Client: My target is an aryl-sulfate sulfotransferase from Alphaproteobacteria, possibly just one domain. How does my starting antibody Fv sit on it?

Target: MIRKHSISLHGHRTSFSLEDAFWQEIRTIADHRQMPIASLIAEIDSNRRPDCNLSSALRLYVLDWLKGTLAS

Starting design: VH: EVQLVQSGGDLVQPGGSLRLSCAVSGFTISDYRMTWVRQAPGRGLEWVSLINVDGQANYADSVKGRFTISRDNSKNTLYLQMNSLRVEDTAVYYCARLDYSDYFYEYIAYWGQGTLVTVSS VL: DIQMTQSPSALSASVGDRVTITCQASQDIYKSLNWYQQKPGKAPKLLIYDASSLQTGVPSRFSGGGSGTDFTFTISSLQPEDIATYYCHQAFYYPSTFGQGTKVELK

Folding the sequences together gives this model.
């Protein structure tokens, strides 16, 4: 199931939509990186390409994380 | 309702050890991230440690290698094992539950009553 | 580590006065800023989270504002029971950090 979420970044409210499985992975990654969830989302938002929306950036981050975990 | 009841505070000598306990009720401890925050006499608040839902721990640099946070899910209880205690560890220690807001910012709404640890030569 | 600087360190005010406390973060913490009230011998009590959201059961005379690095906490009309020490708290970066506290006393 896909769900809409919100966070306040750069003085603006930013919305994104994720399937529950991706959301669960984002929470797990934040725990593994020993950082608050909002900080992880802000890091991903800051590093995304300008033409890549936040929802896509989050999904790609999860994909890259899982690929890196399998490679290690 | 939600309660965090602390025990285990004592007077100990430098180099000594002590284990603090925090029995929780009104929620299942393994469903939440838990933390310890301390306050030296007449001083401000200082974060000490947290334990994530998956059991991973994080520590302030000042206690790393000396303190161990843990939990016993069957007893619904959080622990702080303190080894190699120093005079500067003298403080009231609070256990607390970490929560996230709807905007995923972290805050602490539920605190234990605090327990005093005194380390003196 | 993120340094949190509160101003003032102490203040005296009369019942009914507007009290304002400021908190400055050493870098952008967005809205990850909480305010706690602590009375002697008691645990801290959460008043404000997300910079401006009022915790359930907290009187509406308490408010918070700001984002980024500069934050404010206001008591619109000081009551005798508001005599306490107030702490700001950032939780955007670990280790989470607190301001040094502001002691509010009756004049």
């Amino acid at each position: 199931m896909i769900r809409k979420h919100s966070i306040s970044l750069h003085g603006h409210r930013t919305s994104f939509s994720l399937e529950d499985a991706f959301w669960q992975e984002i929470r797990t990654i934040a725990d593994h990186r020993q950082m608050p969830i909002a900080s992880l989302i802000a890091e991903i938002d800051s590093n995304r390409r300008p033409d890549c929306n936040l929802s896509s950036a989050l999904r790609l981050y999860v994909l890259d994380w899982l690929k890196g975990t399998l490679a290690s | 309702e939600v309660q965090l009841v602390q025990s285990g505070g004592d007077l100990v000598q430098p180099g000594g050890s002590l284990r603090l306990s925090c029995a929780v009720s009104g929620f299942t401890i393994s469903d939440y991230r838990m933390t310890w925050v301390r306050q030296a006499p007449g001083r401000g608040l200082e974060w000490v440690s947290l334990i994530n839902v998956d059991g991973q721990a994080n520590y302030a640099d000042s206690v790393k290698g000396r303190f161990t946070i843990s939990r016993d899910n069957s007893k619904n209880t959080l622990y702080l094992q303190m080894n190699s205690l120093r005079v500067e560890d003298t403080a009231v220690y609070y256990c607390a539950r970490l929560d996230y807001s709807d905007y995923f910012y972290e805050y602490i709404a539920y605190w234990g009553q605090g327990t005093l640890v005194t380390v003196s030569s | 580590d993120i340094q949190m600087t509160q101003s003032p360190s102490a203040l005296s005010a009369s019942v009914g006065d507007r009290v304002t406390i400021t908190c400055q973060a050493s870098q952008d913490i967005y809205k990850s800023l909480n305010w706690y009230q602590q009375k002697p011998g008691k645990a801290p009590k959460l008043l404000i989270y997300d910079a401006s959201s009022l915790q359930t059961g907290v009187p509406s005379r308490f408010s918070g504002g700001g984002s980024g690095t500069d934050f404010t906490f206001t008591i619109s009309s000081l009551q005798p029971e508001d005599i306490a020490t107030y702490y700001c708290h950032q939780a955007f970066y670990y280790p989470s950090t607190f301001g040094q506290g502001t002691k509010v006393e009756l004049k």

Consultant: Every structure and outcome here is computed, not measured, and numbering runs sequentially along each chain. Heavy CDR-H2 meets the target around Asp31 and Gln34. CDR-H3 lies between the target's strand residues Ser6 to Ser8 and its helical Trp23, Ile37 and Ala38. Light CDR-L1 reaches target Leu9 and His10, while CDR-L3 covers the target from Gln34 to Ser39.

Client: The first candidate has phenylalanine in place of heavy Tyr103, which rests on target Ser6, Ile7 and Arg13, and glutamate in place of light Tyr30, beside target Leu9 and His10. Does it hold on any differently?

Consultant: Not really; the prediction is much the same, so neither swap stays. Phenylalanine keeps those contacts, while glutamate touches target Leu9 and hydrogen-bonds to His10's backbone, perhaps replacing some lost ring contact.

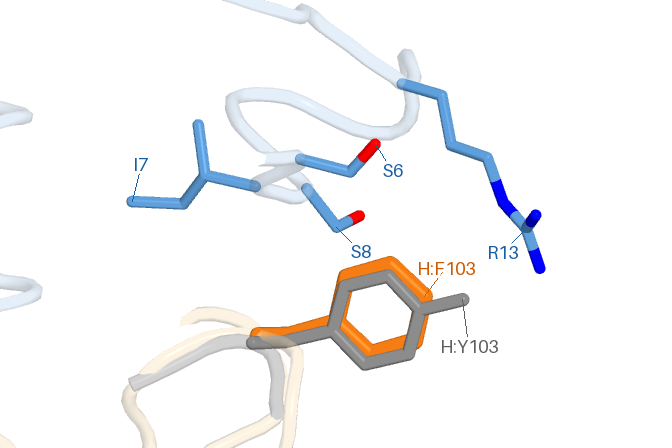
Phenylalanine replaces heavy Tyr103 near target Ser6, Ile7 and Arg13, with the old side chain gray, the new orange and target residues blue. The close-ups each come from a single predicted structure, whose polar contacts are dashed; the description keeps to bonds found in a majority of the models.

Client: Heavy Asn58 lies against target Gln34. Would tryptophan in its place help or hurt?

Consultant: Neither, as modelled, and asparagine stays. Tryptophan meets the same glutamine and heavy Tyr100 gains contact with target Pro36, but the extra bulk seems to add little.

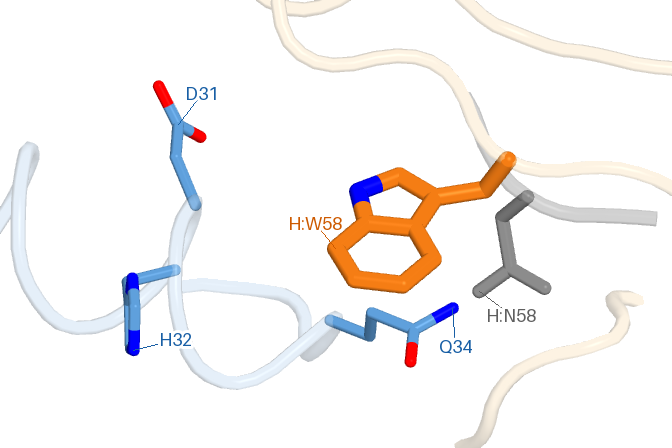
Tryptophan replaces heavy Asn58 near target Asp31, His32 and Gln34.

Client: Take threonine in place of heavy Val53, which grazes target Asp31, and lysine in place of heavy Tyr100, which touches target Ile37 and hydrogen-bonds to its backbone. Where does that stand?

Consultant: Behind the starting design in the prediction, with no reliable placement on the target. A charge beside hydrophobic Ile37 may be unwelcome, but either swap could be responsible.

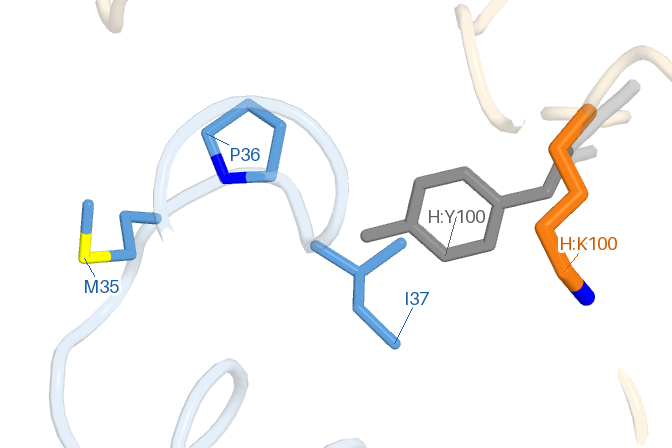
Lysine replaces heavy Tyr100 near target Met35, Pro36 and Ile37.

Client: Would arginine in place of light Tyr30, against target Leu9 and His10, bind better or worse?

Consultant: Worse, by the prediction, and its position on the target is uncertain. Since glutamate appears tolerated here, arginine's length or positive charge may be the trouble.

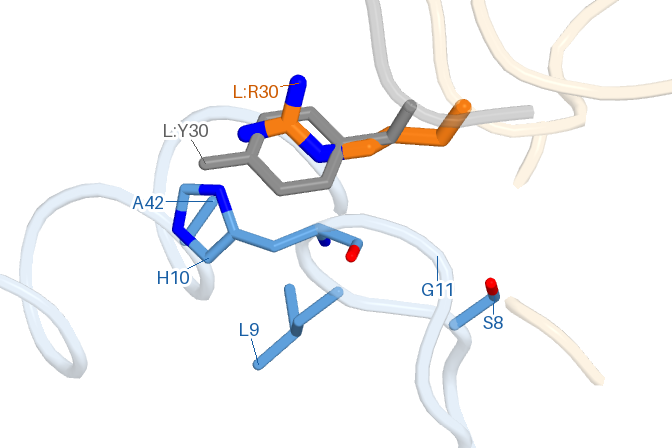
Arginine replaces light Tyr30 near target Leu9, His10 and Ala42.

Client: Heavy Asp54 sits near target Asp31, and heavy Gln56 hydrogen-bonds to target His32. Do arginine in place of Asp54 and valine in place of Gln56 make the binder stickier?

Consultant: Yes, it is predicted to be stickier, and becomes the best design so far. Arginine lies against target Thr28 and Asp31, and valine against Gln34. Removing repulsion between the aspartates plausibly helps, though the swaps share the credit.

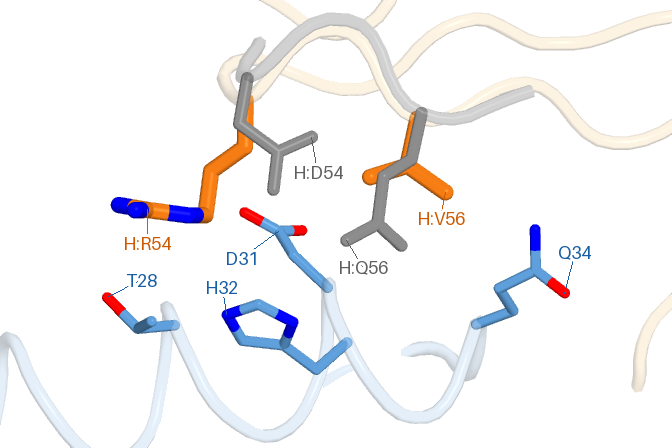
Arginine and valine replace heavy Asp54 and Gln56 near target Thr28, Asp31, His32 and Gln34.

Client: What happens to binding with leucine in place of that heavy Val56, which touches target Gln34?

Consultant: It is expected to go up, so leucine joins the best design so far. It only brushes target Asp31, His32 and Gln34, and those contacts don't explain the gain.

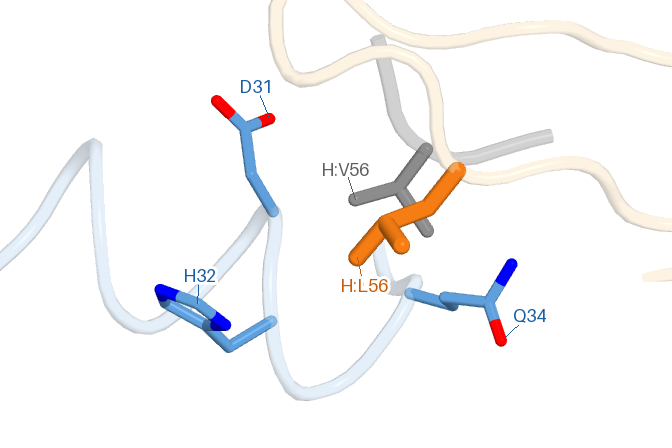
Leucine replaces heavy Val56 near target Asp31, His32 and Gln34.

Client: Light Tyr30 now touches target Leu9, His10 and Ala42. Light Phe92 covers target Ala38 and Ser39, with a backbone hydrogen bond to the serine. With histidine in place of Tyr30 and glutamate in place of Phe92, does the hold change?

Consultant: Yes, it loses much of its predicted hold and has no dependable pose. Burying glutamate against the target's helix could be costly, though this pair cannot assign blame.

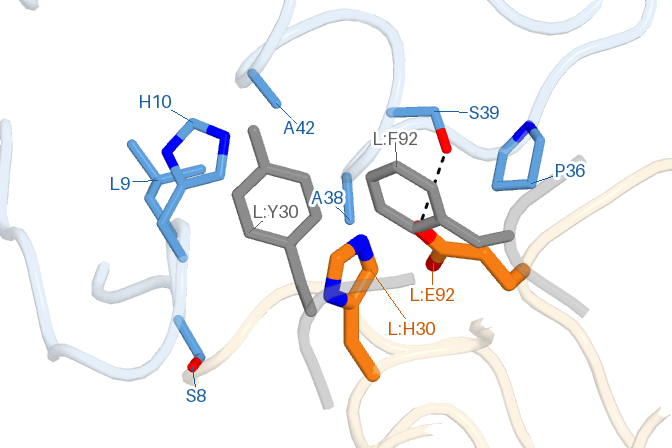
Glutamate and histidine replace light Phe92 and Tyr30 near target Leu9, His10, Ala38 and Ser39.

Client: Heavy Leu56 brushes target Asp31, His32 and Gln34, and light Ala91 grazes target Pro36. Would asparagine in place of Leu56 and proline in place of Ala91 help or hurt?

Consultant: They are predicted to hurt badly, leaving the placement unclear. Proline may distort CDR-L3, or asparagine may be too polar for its spot.

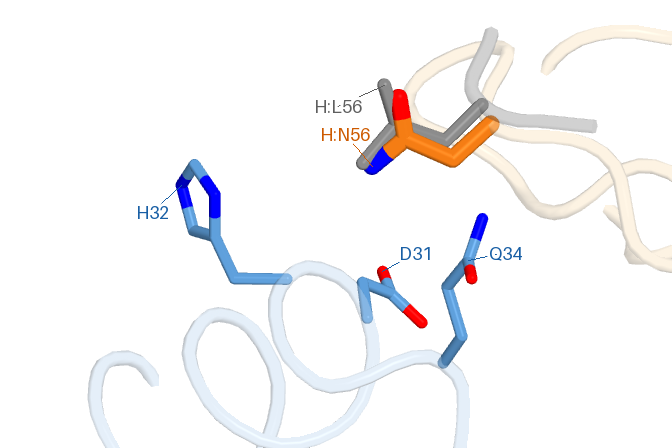
Asparagine replaces heavy Leu56 near target Asp31, His32 and Gln34.

Client: Heavy Tyr100 touches target Pro36 and Ile37, bonding to the latter's backbone. Heavy Phe104 meets target His5, Trp23, Ile37 and Ala38, with a backbone bond to Ala38. Where do glutamine in place of Tyr100 and isoleucine in place of Phe104 stand?

Consultant: Level with the best design so far, as computed, so neither stays. Glutamine only skims target Ile37, while isoleucine nestles among Ile7, Trp23, Ala38 and Ile41. Light Phe92 loses its backbone bond, but heavy Tyr105 reaches target Ile7 and light Lys31 reaches target Ser8. The hydrophobic pocket apparently doesn't require a ring.

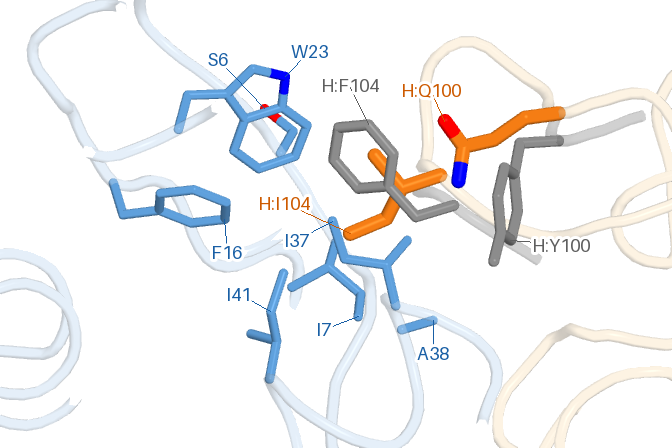
Isoleucine and glutamine replace heavy Phe104 and Tyr100 near target Ile7, Trp23, Ile37 and Ala38.

Client: Consider histidine in place of heavy Leu56, near target Asp31, His32 and Gln34, with tyrosine in place of light Phe92, on target Ala38 and Ser39. Better or worse?

Consultant: Far worse in the prediction, without a trustworthy pose. Both swaps add polar groups to nonpolar positions, and either might disturb the fit.

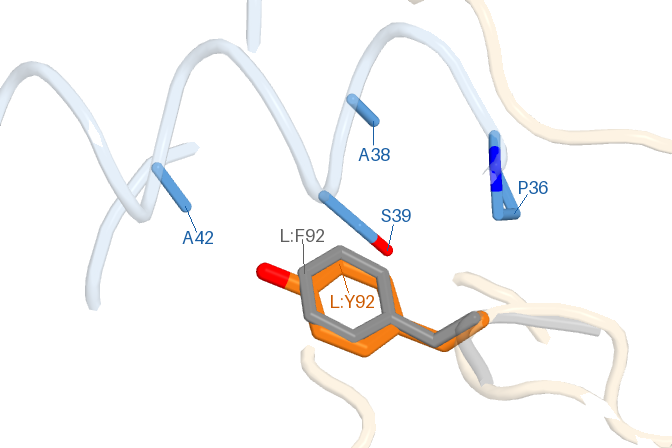
Tyrosine replaces light Phe92 near target Ala38, Ser39 and Ala42.

Client: Heavy Asn52 touches target Asp31 and hydrogen-bonds to its backbone. Is the binder stickier with arginine in its place, plus histidine in place of light Phe92, over target Ala38 and Ser39?

Consultant: No, it is modelled as far less sticky, with no settled placement. Arginine may be too long to keep that bond, or histidine too polar for the helix.

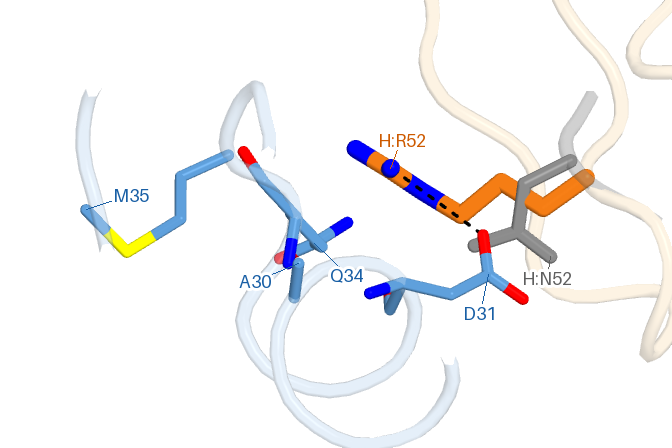
Arginine replaces heavy Asn52 near target Asp31, Gln34 and Met35.

Client: What happens with glutamate in place of heavy Asp102, which just grazes target Ser6?

Consultant: Predicted binding stays put, and aspartate remains. Glutamate also grazes the serine, so extra length probably finds nothing at this edge.

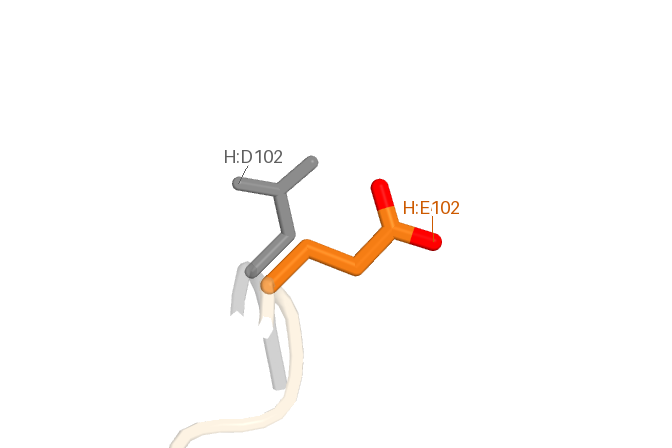
Glutamate replaces heavy Asp102, with no target residue close enough to draw.

Client: Light Tyr93 has slight contact with target Ser39. Does asparagine in its place change the hold?

Consultant: Not really, by the prediction, so tyrosine stays. Asparagine hydrogen-bonds to target Ser39, and light Phe92 reaches target Ala42. The new bond may merely replace one with water.

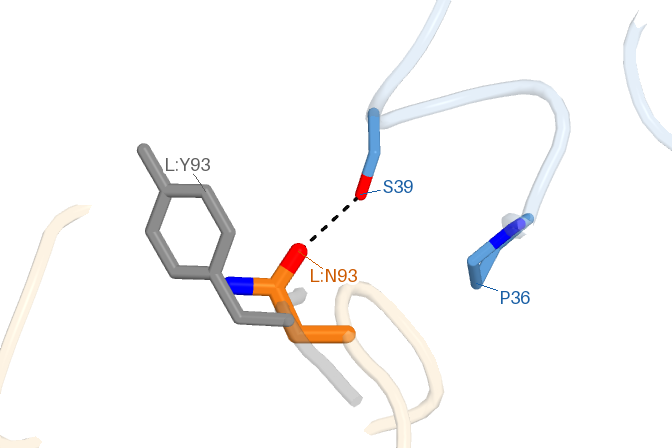
Asparagine replaces light Tyr93 near target Pro36 and Ser39.

Client: Would tyrosine in place of light Phe92, on target Ala38 and Ser39, help or hurt by itself?

Consultant: It hurts greatly in the prediction, and the pose becomes uncertain. Only a hydroxyl is added, which suggests a snug site with no room or partner for it. This swap could account for the earlier loss alongside heavy His56.

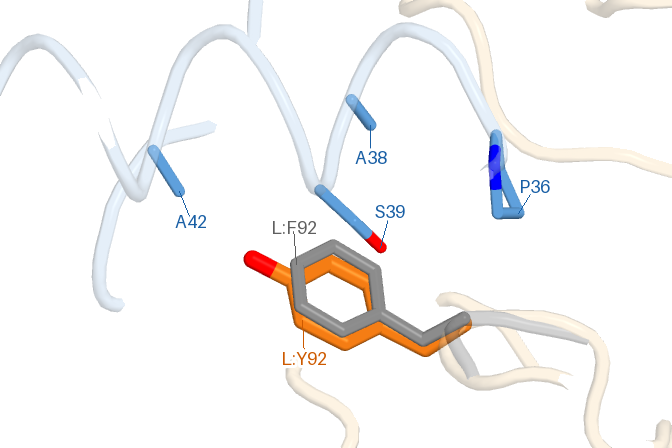
Tyrosine alone replaces light Phe92 near target Pro36, Ala38, Ser39 and Ala42.

Client: Heavy Val53 skims target Asp31, and light Tyr94 spans target Gln34, Met35 and Pro36. Where do asparagine in place of Val53 and serine in place of Tyr94 stand?

Consultant: Far behind the best design so far, as predicted, with no clear placement. Serine probably cannot cover that target loop, though losing valine might also unsettle CDR-H2.

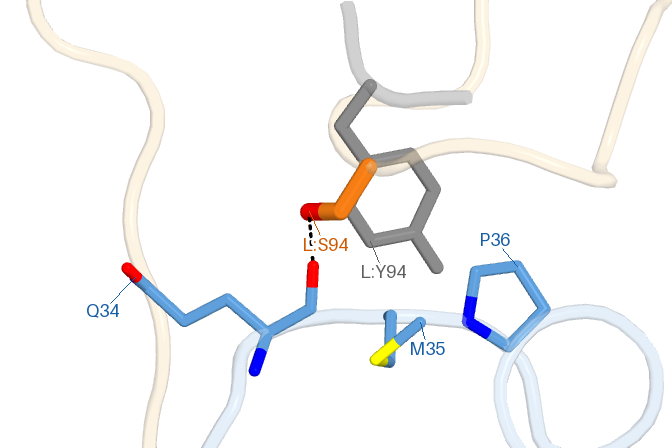
Serine replaces light Tyr94 near target Gln34, Met35 and Pro36.

Client: Heavy Arg33 grazes target Asp31, and heavy Phe104 meets target His5, Trp23, Ile37 and Ala38. Would histidine in place of Arg33 and valine in place of Phe104 bind better or worse?

Consultant: Better, in the prediction, and both enter the best design so far. Histidine still only grazes target Asp31, while valine meets Ile7, Trp23 and Ile37. Heavy Leu56 settles against target His32 and light Lys31 against target Ser8, though heavy Tyr100 leaves target Pro36. A smaller pocket residue may ease the fit, but neither swap is isolated.

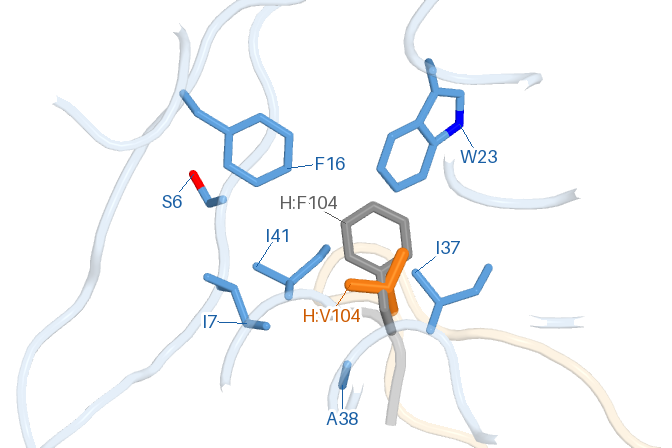
Valine replaces heavy Phe104 near target Ile7, Trp23 and Ile37.

Client: Light Phe92 now covers target Ala38, Ser39 and Ala42, and light Tyr94 spans target Gln34 to Pro36. Do leucine in place of Phe92 and tryptophan in place of Tyr94 make it stickier?

Consultant: No, it is computed to be far less sticky. Tryptophan keeps the loop contacts, and heavy Val104 gains target Ala38. Leucine has a backbone bond to target Ser39 but lies against only Ala38. Reduced helix coverage may matter, as may tryptophan's bulk.

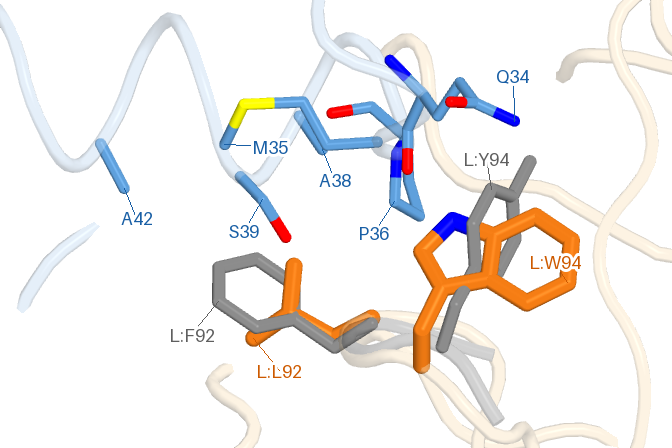
Leucine and tryptophan replace light Phe92 and Tyr94 near target Gln34, Pro36, Ala38 and Ser39.

Client: What happens with leucine in place of heavy Val104, among target Ile7, Trp23 and Ile37, and histidine in place of light Tyr30, beside target Leu9, His10 and Ala42?

Consultant: Predicted binding goes up, and both swaps stay. Leucine meets target Phe16 and Trp23, while histidine touches Leu9 and His10 and hydrogen-bonds to His10's backbone. Heavy Tyr100 no longer lies against target Ile37, nor light Lys31 against target Ser8. Leucine's reach, the new bond or both may help. The result also points to light Glu92 as the likelier culprit in histidine's earlier pairing.

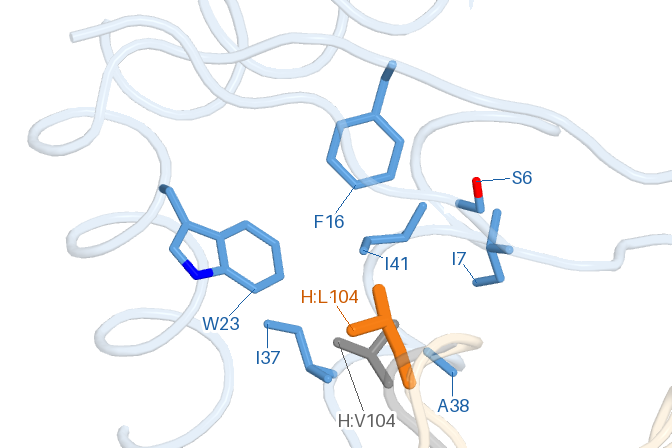
Leucine replaces heavy Val104 near target Phe16, Trp23 and Ile37.

Client: Which design is best overall?

Consultant: That one, with heavy His33, Arg54, Leu56 and Leu104 and light His30. It has a confidently modelled interface and is predicted to bind far better than the start.

Final design: VH: EVQLVQSGGDLVQPGGSLRLSCAVSGFTISDYHMTWVRQAPGRGLEWVSLINVRGLANYADSVKGRFTISRDNSKNTLYLQMNSLRVEDTAVYYCARLDYSDYLYEYIAYWGQGTLVTVSS VL: DIQMTQSPSALSASVGDRVTITCQASQDIHKSLNWYQQKPGKAPKLLIYDASSLQTGVPSRFSGGGSGTDFTFTISSLQPEDIATYYCHQAFYYPSTFGQGTKVELK

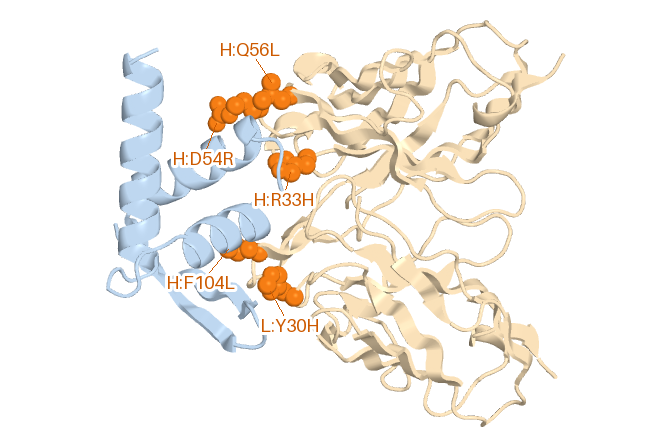
The final complex shows the target in pale blue, the binder in pale orange and the side chains changed from the start as orange spheres.

Client: What does this target want from a binder?

Consultant: The predictions favor phenylalanine at light 92, over target Ala38, Ser39 and Ala42. Every candidate replacing it falls far behind, though only tyrosine is tried alone. They also favor keeping light Tyr94 across the target's Gln34 to Pro36 loop.

At heavy 104, an aliphatic side chain such as leucine appears to suit target Phe16 and Trp23. The neighboring heavy Tyr103 and Tyr105 line the target's strands, hydrogen-bonding to Arg13 and the backbone of Ser8 respectively.

Around target Asp31, the favored arrangement has heavy Asn52 bonding to its backbone, heavy Arg54 in place of a like charge and bonding to target Thr28, and leucine over valine at heavy 56. At target His10, it has hydrogen bonds from light Asp28 and His30.

The predictions argue against arginine at light 30 and an added hydroxyl at light 92. Less firmly, because the evidence comes from pairs, they discourage polar residues at heavy 53 and 56, arginine at heavy 52, lysine at heavy 100 and proline at light 91.